# A nanobody against a Tox-REase-5 domain

The target was a Tox-REase-5 domain-containing protein from Actinomycetes. Its binding site consisted mainly of helical surfaces and neighbouring loops, and the binder was a nanobody of 115 residues.

Target sequence: MSSAARAYDAGAAGSRAGVAPALQYYKAGGNSLSQIKFDGFDAVNGVMIDRKVSVTTFNKTYRQATNQSLALEQNGYTGRWEVPTEAEAVRARRALGNLLITNIRVRVVP

Starting nanobody: QVQLQESGGGLVQAGGSLRLSCAVSGIIFSDNVMYWYRQAPGKQRELVAIITVNGVIIYADSAKGRFTISRDNTKNTVYLQMDNLKPEDTAVYYCNARRYFSSYWGQGTQVTVSS

Residues are numbered sequentially along each chain, not by an antibody convention. Every structure and change in binding described here was predicted by computation, and none was observed experimentally.

In the starting model, binder Val33 in CDR1 lay against target Leu99 and Leu100. In CDR2, Ile50 met target Leu99, Thr52 met target Asn98, and Ile58 met target Asn59 and Tyr62. In CDR3, Tyr100 rested on target Leu100 and Thr102, and Phe101 on target Glu73 and Asn103. Framework residues Arg45 and Trp105 faced the target loop bearing Ala28 and Gly29.

## CDR1 and CDR2 around the target's leucine pair

Trial 1 combined T52S and N54L in CDR2, and the pair was predicted to be detrimental to binding relative to the starting design. Binder Thr52 had rested against target Asn98, while Asn54 had no consistent partner. The variant could not be placed reliably on the target. Losing the threonine methyl group may have loosened the fit, but the edits were not separated, and neither was kept.

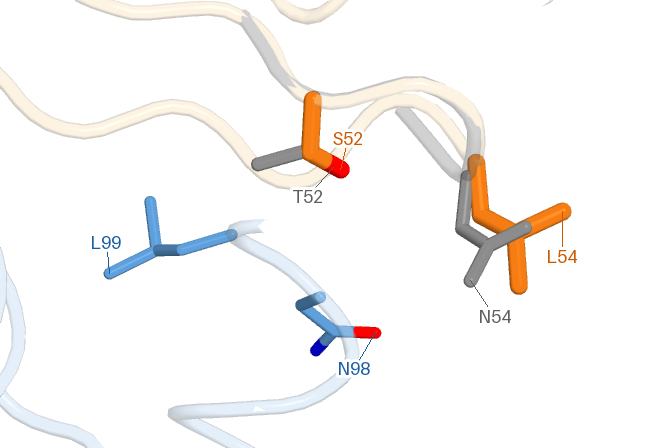
T52S and N54L overlaid on the earlier pose, with old side chains in gray, new ones in orange, and target Asn98 and Leu99 in blue. Throughout, dashed lines are the polar contacts of just the one model drawn; a bond that most other predictions lack is treated as absent in the text.

With V53M in place in trial 2, the binder underperformed the working design in the model. Val53 in CDR2 had only grazed target Leu100, and the methionine variant had no dependable binding pose. A long, flexible side chain perhaps suited this spot less well than a compact, branched one. Valine stayed.

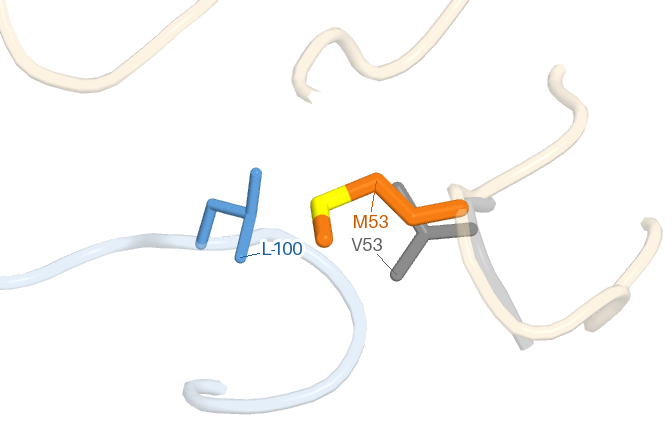
V53M beside target Leu100.

In trial 3, calculations indicated that Y35H disfavored complex formation. Tyr35 in CDR1 had made light contact with target Thr66 and Leu99, and with histidine the arrangement of the complex became uncertain. The more polar ring may have been a poor neighbour for leucine, although such faint contacts explained little. The edit was dropped.

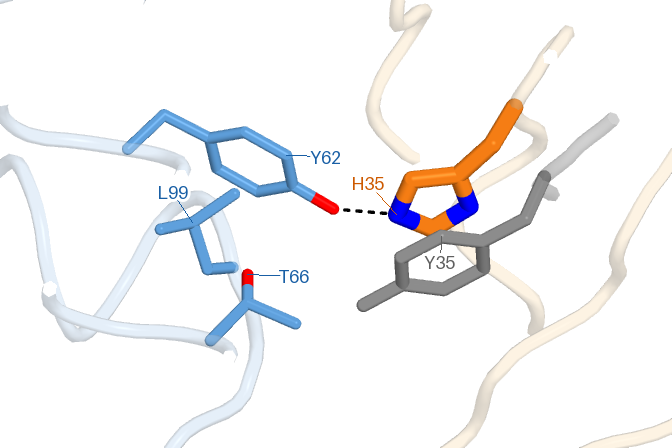
Y35H with target Tyr62, Thr66 and Leu99.

## CDR2 and CDR3 along the target's helical face

For trial 4, the model suggested that I57E enhanced recognition of the target. Neither isoleucine nor glutamate at this CDR2 position held a steady contact, so direct interactions did not account for the gain. One possibility was that an exposed position favored a well-hydrated carboxylate over a hydrocarbon. I57E entered the working design.

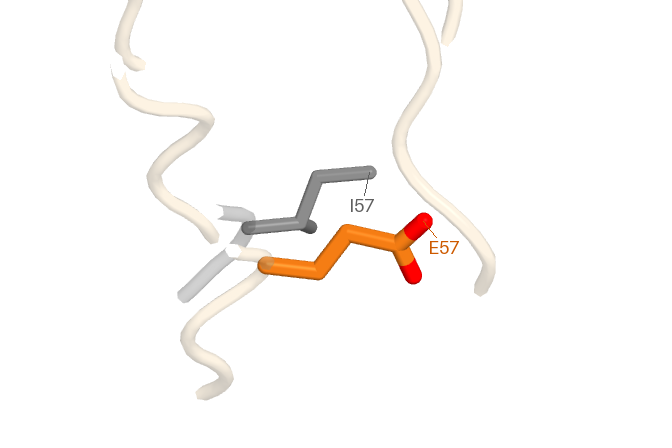
I57E, with no target residue near enough to be drawn.

R98E, in trial 5, was predicted to be strongly detrimental to binding. Binder Arg98 in CDR3 had lightly touched target Ala28, Thr66 and Leu100, whereas the glutamate variant gave no trustworthy pose. The edit both shortened the side chain and reversed its charge, and either change could have disturbed the interface or the loop itself. Arginine was retained.

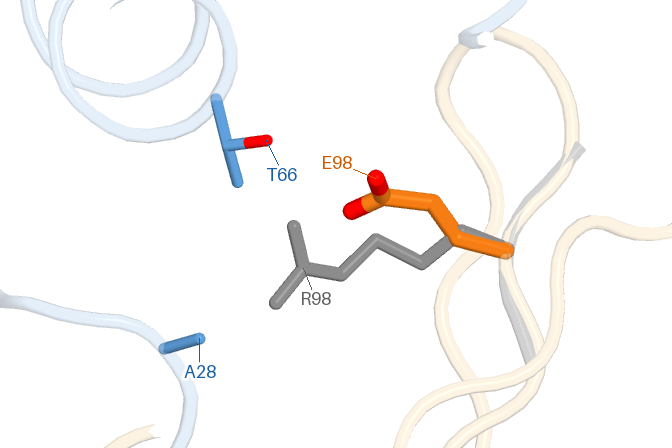
R98E overlaid on the earlier pose, with target Ala28 and Thr66.

Carrying I58V in trial 6, the binder was expected to outperform the working design. Valine in this CDR2 position sat against target Asn59 and Tyr62, just as isoleucine had. Both side chains are hydrophobic and branch at the beta carbon, so the shorter one may simply have fitted the helix more comfortably. I58V was carried forward alongside I57E.

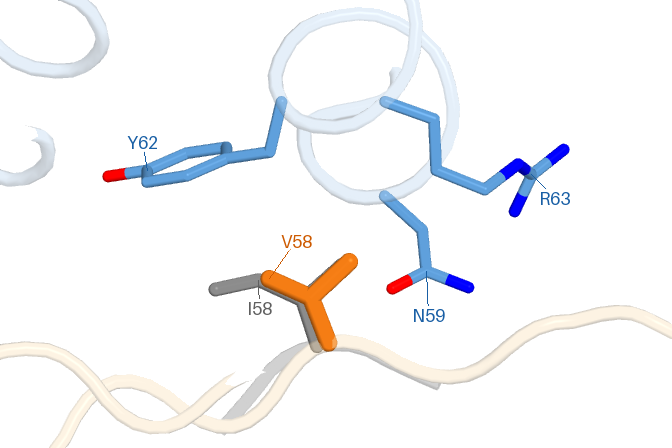
I58V with target Asn59, Tyr62 and Arg63.

## CDR3 at the target's Leu100 loop

Calculations for trial 7 indicated that Y100V greatly disfavored complex formation. Binder Tyr100 had lain across target Leu100 and Thr102, but valine scarcely reached them. An aromatic ring offers a broad surface well away from the backbone, and the loss of that coverage probably explained the decline. Tyrosine remained.

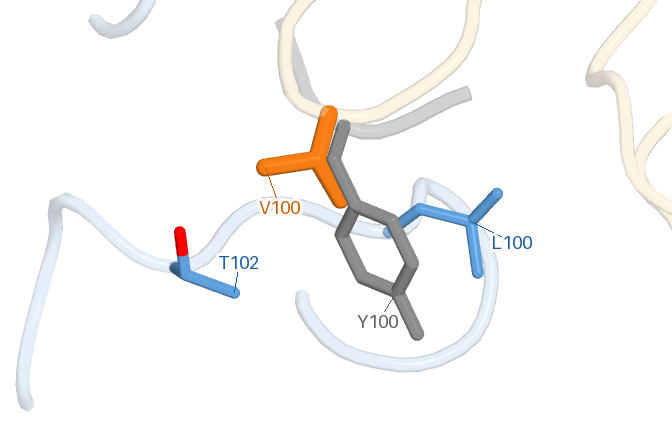
Y100V beside target Leu100 and Thr102.

Trial 8 paired V53L with Y100L, and the model suggested that they severely hindered recognition. Binder Leu53 settled against target Leu100, where valine had only brushed that residue and target Asn98. In CDR3, however, the new leucine kept only marginal contact with target Leu100 and Thr102. The resemblance to Y100V pointed to the missing ring, though V53L could not be judged separately. Both edits were discarded.

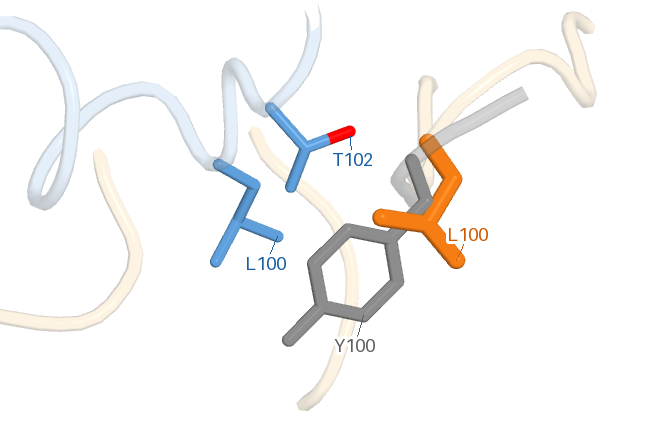
Y100L beside target Leu100 and Thr102.

## The surroundings of target Asn59 and the interface rim

E57Y, in trial 9, was computed to be detrimental to binding. In the working design, binder Glu57 now skimmed target Phe58 and Asn59, while tyrosine skimmed only Asn59. The ring thus gave up the charge without gaining any close packing, consistent with a position that preferred a charged, water-facing group. Glu57 was kept.

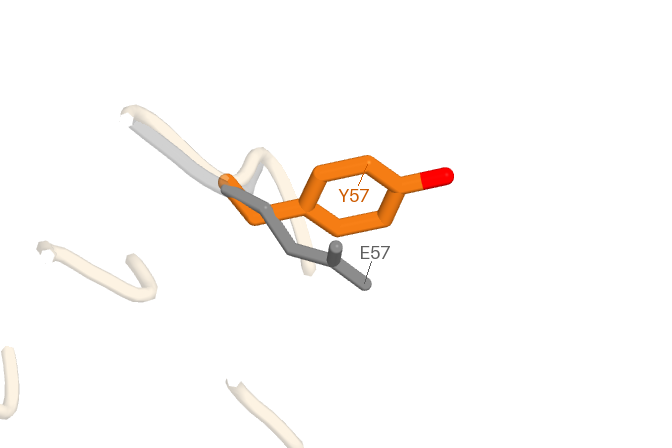
E57Y, with no target residue within drawing range.

With Y59F in trial 10, the binder roughly matched the working design in predicted binding. This CDR2 residue formed backbone hydrogen bonds to target Asn59 and Arg63 both before and after the edit. Those bonds did not need the tyrosine hydroxyl, which probably explained why its removal mattered so little. The working design retained Tyr59.

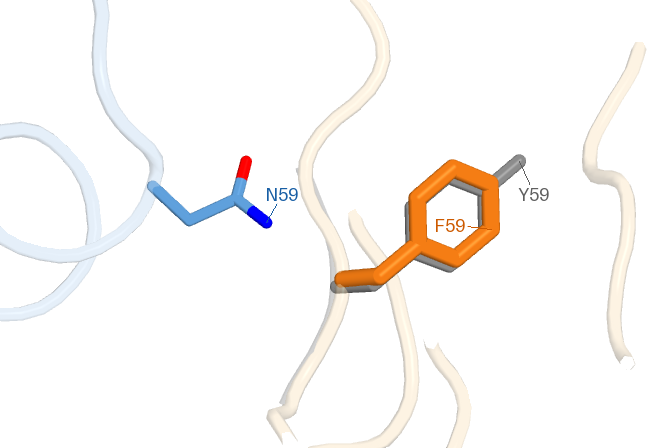
Y59F beside target Asn59.

Trial 11 introduced D31I and S103G, which together disfavored complex formation in the calculations. In CDR1, isoleucine only grazed target Leu100, as aspartate had, and position 103 in CDR3 had no stable partner in either form. The contacts left the result unexplained. Exposed hydrophobic surface or a more flexible loop might have contributed, and neither edit was adopted.

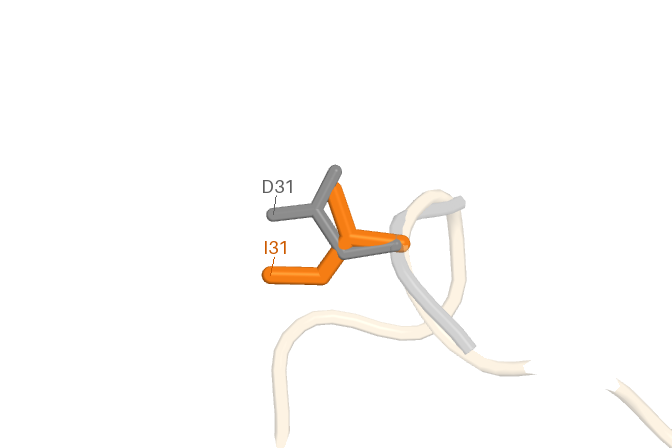
D31I, with no target residue close enough to appear.

In trial 12, the model suggested that V58S hindered recognition. Serine preserved the contacts with target Asn59 and Tyr62 and added a hydrogen bond to Asn59, while binder Ile50 gained contact with target Tyr62. A polar group must give up bonds to water when it enters an interface, so the new bond may not have repaid that cost and the loss of valine's hydrophobic surface. Val58 stayed.

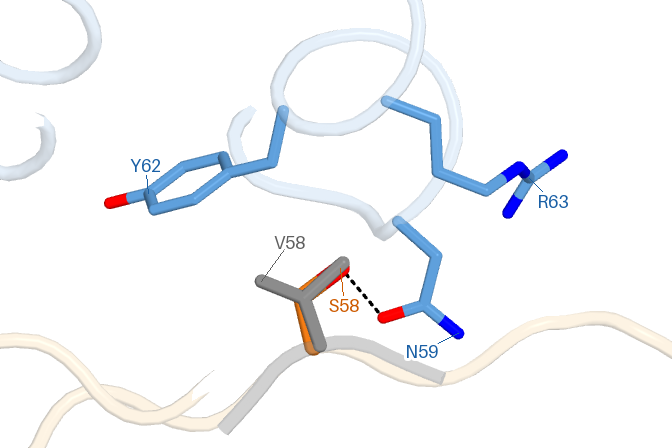
V58S with target Asn59, Tyr62 and Arg63.

## CDR1 and CDR2 facing target Asn98 and Leu99

V33A, in trial 13, was predicted to be highly detrimental to binding. Binder Val33 had nestled against target Leu99 and Leu100, and the alanine variant could not be positioned with confidence. So large an effect from trimming one small side chain suggested that valine filled an important hydrophobic space beside the leucines. The edit was rejected.

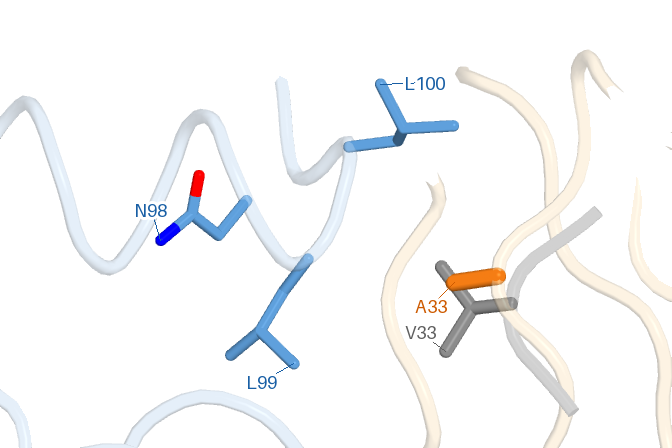
V33A with target Asn98, Leu99 and Leu100.

With N54D in trial 14, the modelled binder fell short of the working design. Binder Asn54 by then formed a hydrogen bond to target Asn98, but aspartate made only a glancing contact there. The two side chains have nearly the same shape, yet aspartate is charged and lacks the amide's hydrogen bond donor. Either difference could have mattered, and asparagine was retained.

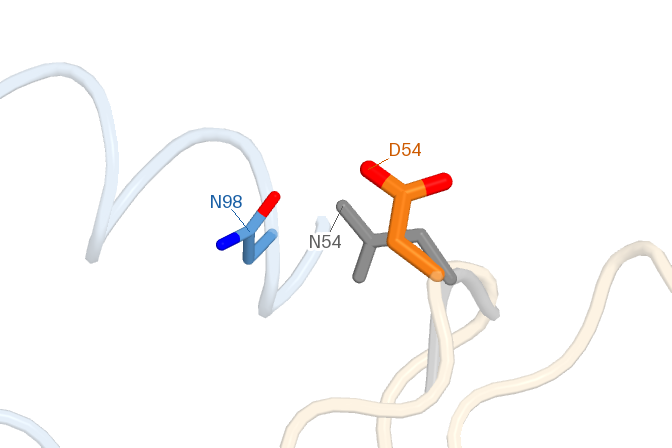
N54D beside target Asn98.

Trial 15 combined Y35T and G55D, and calculations indicated that the pair favored complex formation. Binder Thr35 lost tyrosine's light contacts with target Thr66 and Leu99, and position 55 had no steady partner before or after. Elsewhere, binder Val53 closed onto target Leu100, and binder Arg98 gained a hydrogen bond to the backbone of target Leu99. Binder Asn54 exchanged its hydrogen bond with target Asn98 for close packing against it.

The benefit therefore seemed indirect, perhaps a reseating of the loops, and could not be assigned to either edit alone. Both joined I57E and I58V in the working design.

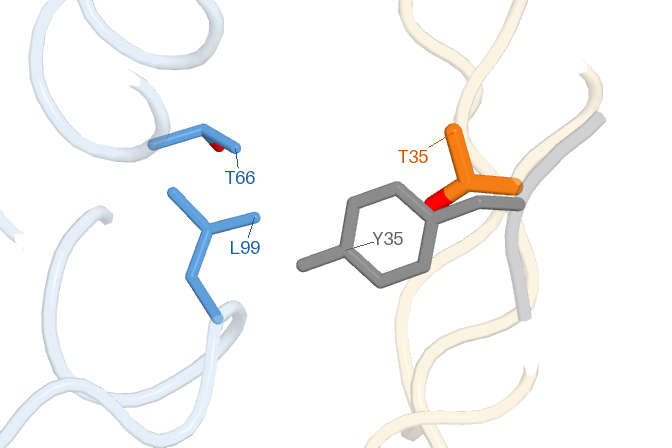
Y35T with target Thr66 and Leu99.

## CDR2 against target Tyr62 and its neighbours

For trial 16, the model suggested that T52L with V58Y greatly hindered recognition. Binder Thr52 had fitted against target Tyr62 and Asn98, and binder Val58 against target Asn59 and Tyr62. No reliable pose emerged once both were enlarged. Crowding around target Tyr62 was a plausible cause, although each edit's share was unknown. Neither was kept.

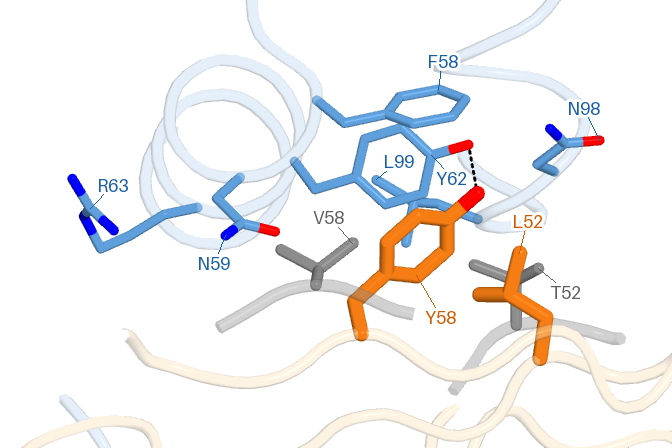
V58Y and T52L with target Phe58, Asn59, Tyr62, Arg63, Asn98 and Leu99.

T52N, in trial 17, was expected to be very detrimental to binding. Where binder Thr52 had lain against target Tyr62 and Asn98, the asparagine variant yielded no convincing arrangement. Both residues are polar, so threonine's compact, branched shape and its methyl group were probably what suited this site. Thr52 remained.

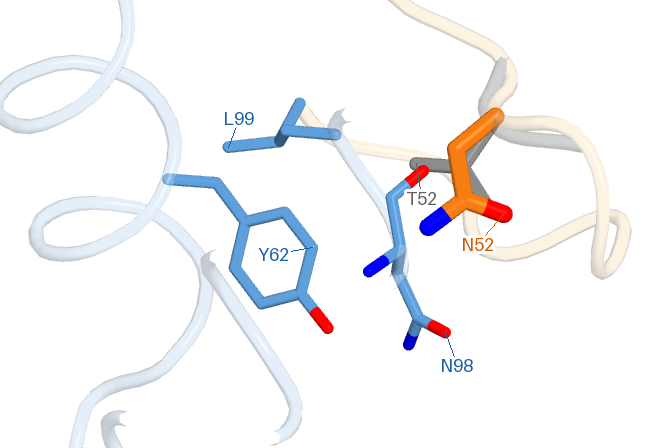
T52N overlaid on the earlier pose, with target Tyr62, Asn98 and Leu99.

With E57L and Y59E in trial 18, the binder was predicted to underperform the working design. Leu57 lost the faint contact that glutamate had made with target Asn59, while binder Glu59 kept the backbone hydrogen bonds to target Asn59 and Arg63. The result agreed with the earlier preference for glutamate at position 57, but losing the ring at position 59 might also have contributed. The pair was set aside.

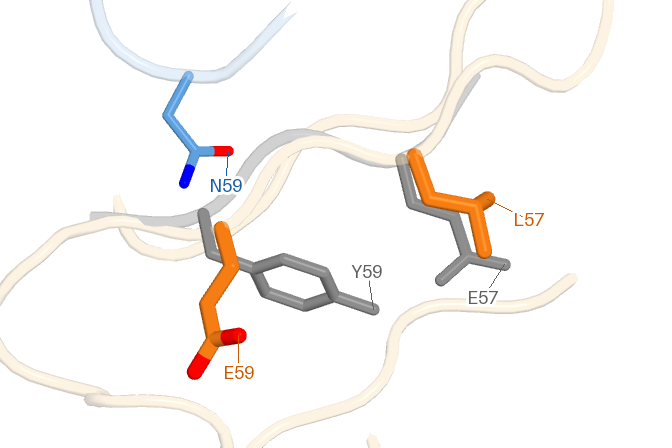
Y59E and E57L beside target Asn59.

## The interface as a whole

The best design overall came from trial 15 and carried Y35T, G55D, I57E and I58V. It was predicted to bind far better than the starting nanobody, and its interface was modelled with confidence.

Final nanobody: QVQLQESGGGLVQAGGSLRLSCAVSGIIFSDNVMTWYRQAPGKQRELVAIITVNDVEVYADSAKGRFTISRDNTKNTVYLQMDNLKPEDTAVYYCNARRYFSSYWGQGTQVTVSS

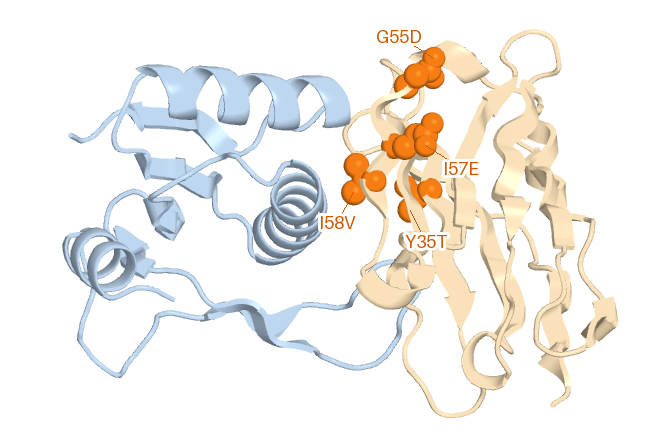
The whole final complex, with the target in pale blue, the binder in pale orange, and side chains that differ from the start as orange spheres.

The predictions favored a binder that covered target Leu99 and Leu100 closely. Binder Val33 supplied branched hydrophobic bulk there, Tyr100 supplied a large aromatic surface, and Arg98 bonded to the target backbone. Around target Tyr62, compact branched residues did best, namely Thr52 and Val58 of the binder. Nearby, the model preferred valine to methionine at binder position 53 and asparagine to aspartate at 54, while position 59 made backbone hydrogen bonds and accepted either tyrosine or phenylalanine. Outside the close contacts, it favored Glu57 and the combination of Thr35 with Asp55.

Other modelled contacts were never tested by an edit. They included those of binder Ile50, Val56 and Phe101, the framework's packing against target Ala28 and Gly29, a hydrogen bond from binder Gln44 to target Ser34, and a salt bridge from binder Asp61 to target Arg63.

The changes to avoid most, according to the predictions, were shrinking binder Val33, replacing the Tyr100 ring with an aliphatic side chain, reversing the charge of Arg98, exchanging Thr52 for asparagine, and enlarging positions 52 and 58 together. At binder position 58, the predictions favored a small hydrophobic side chain even over a polar one that added a hydrogen bond.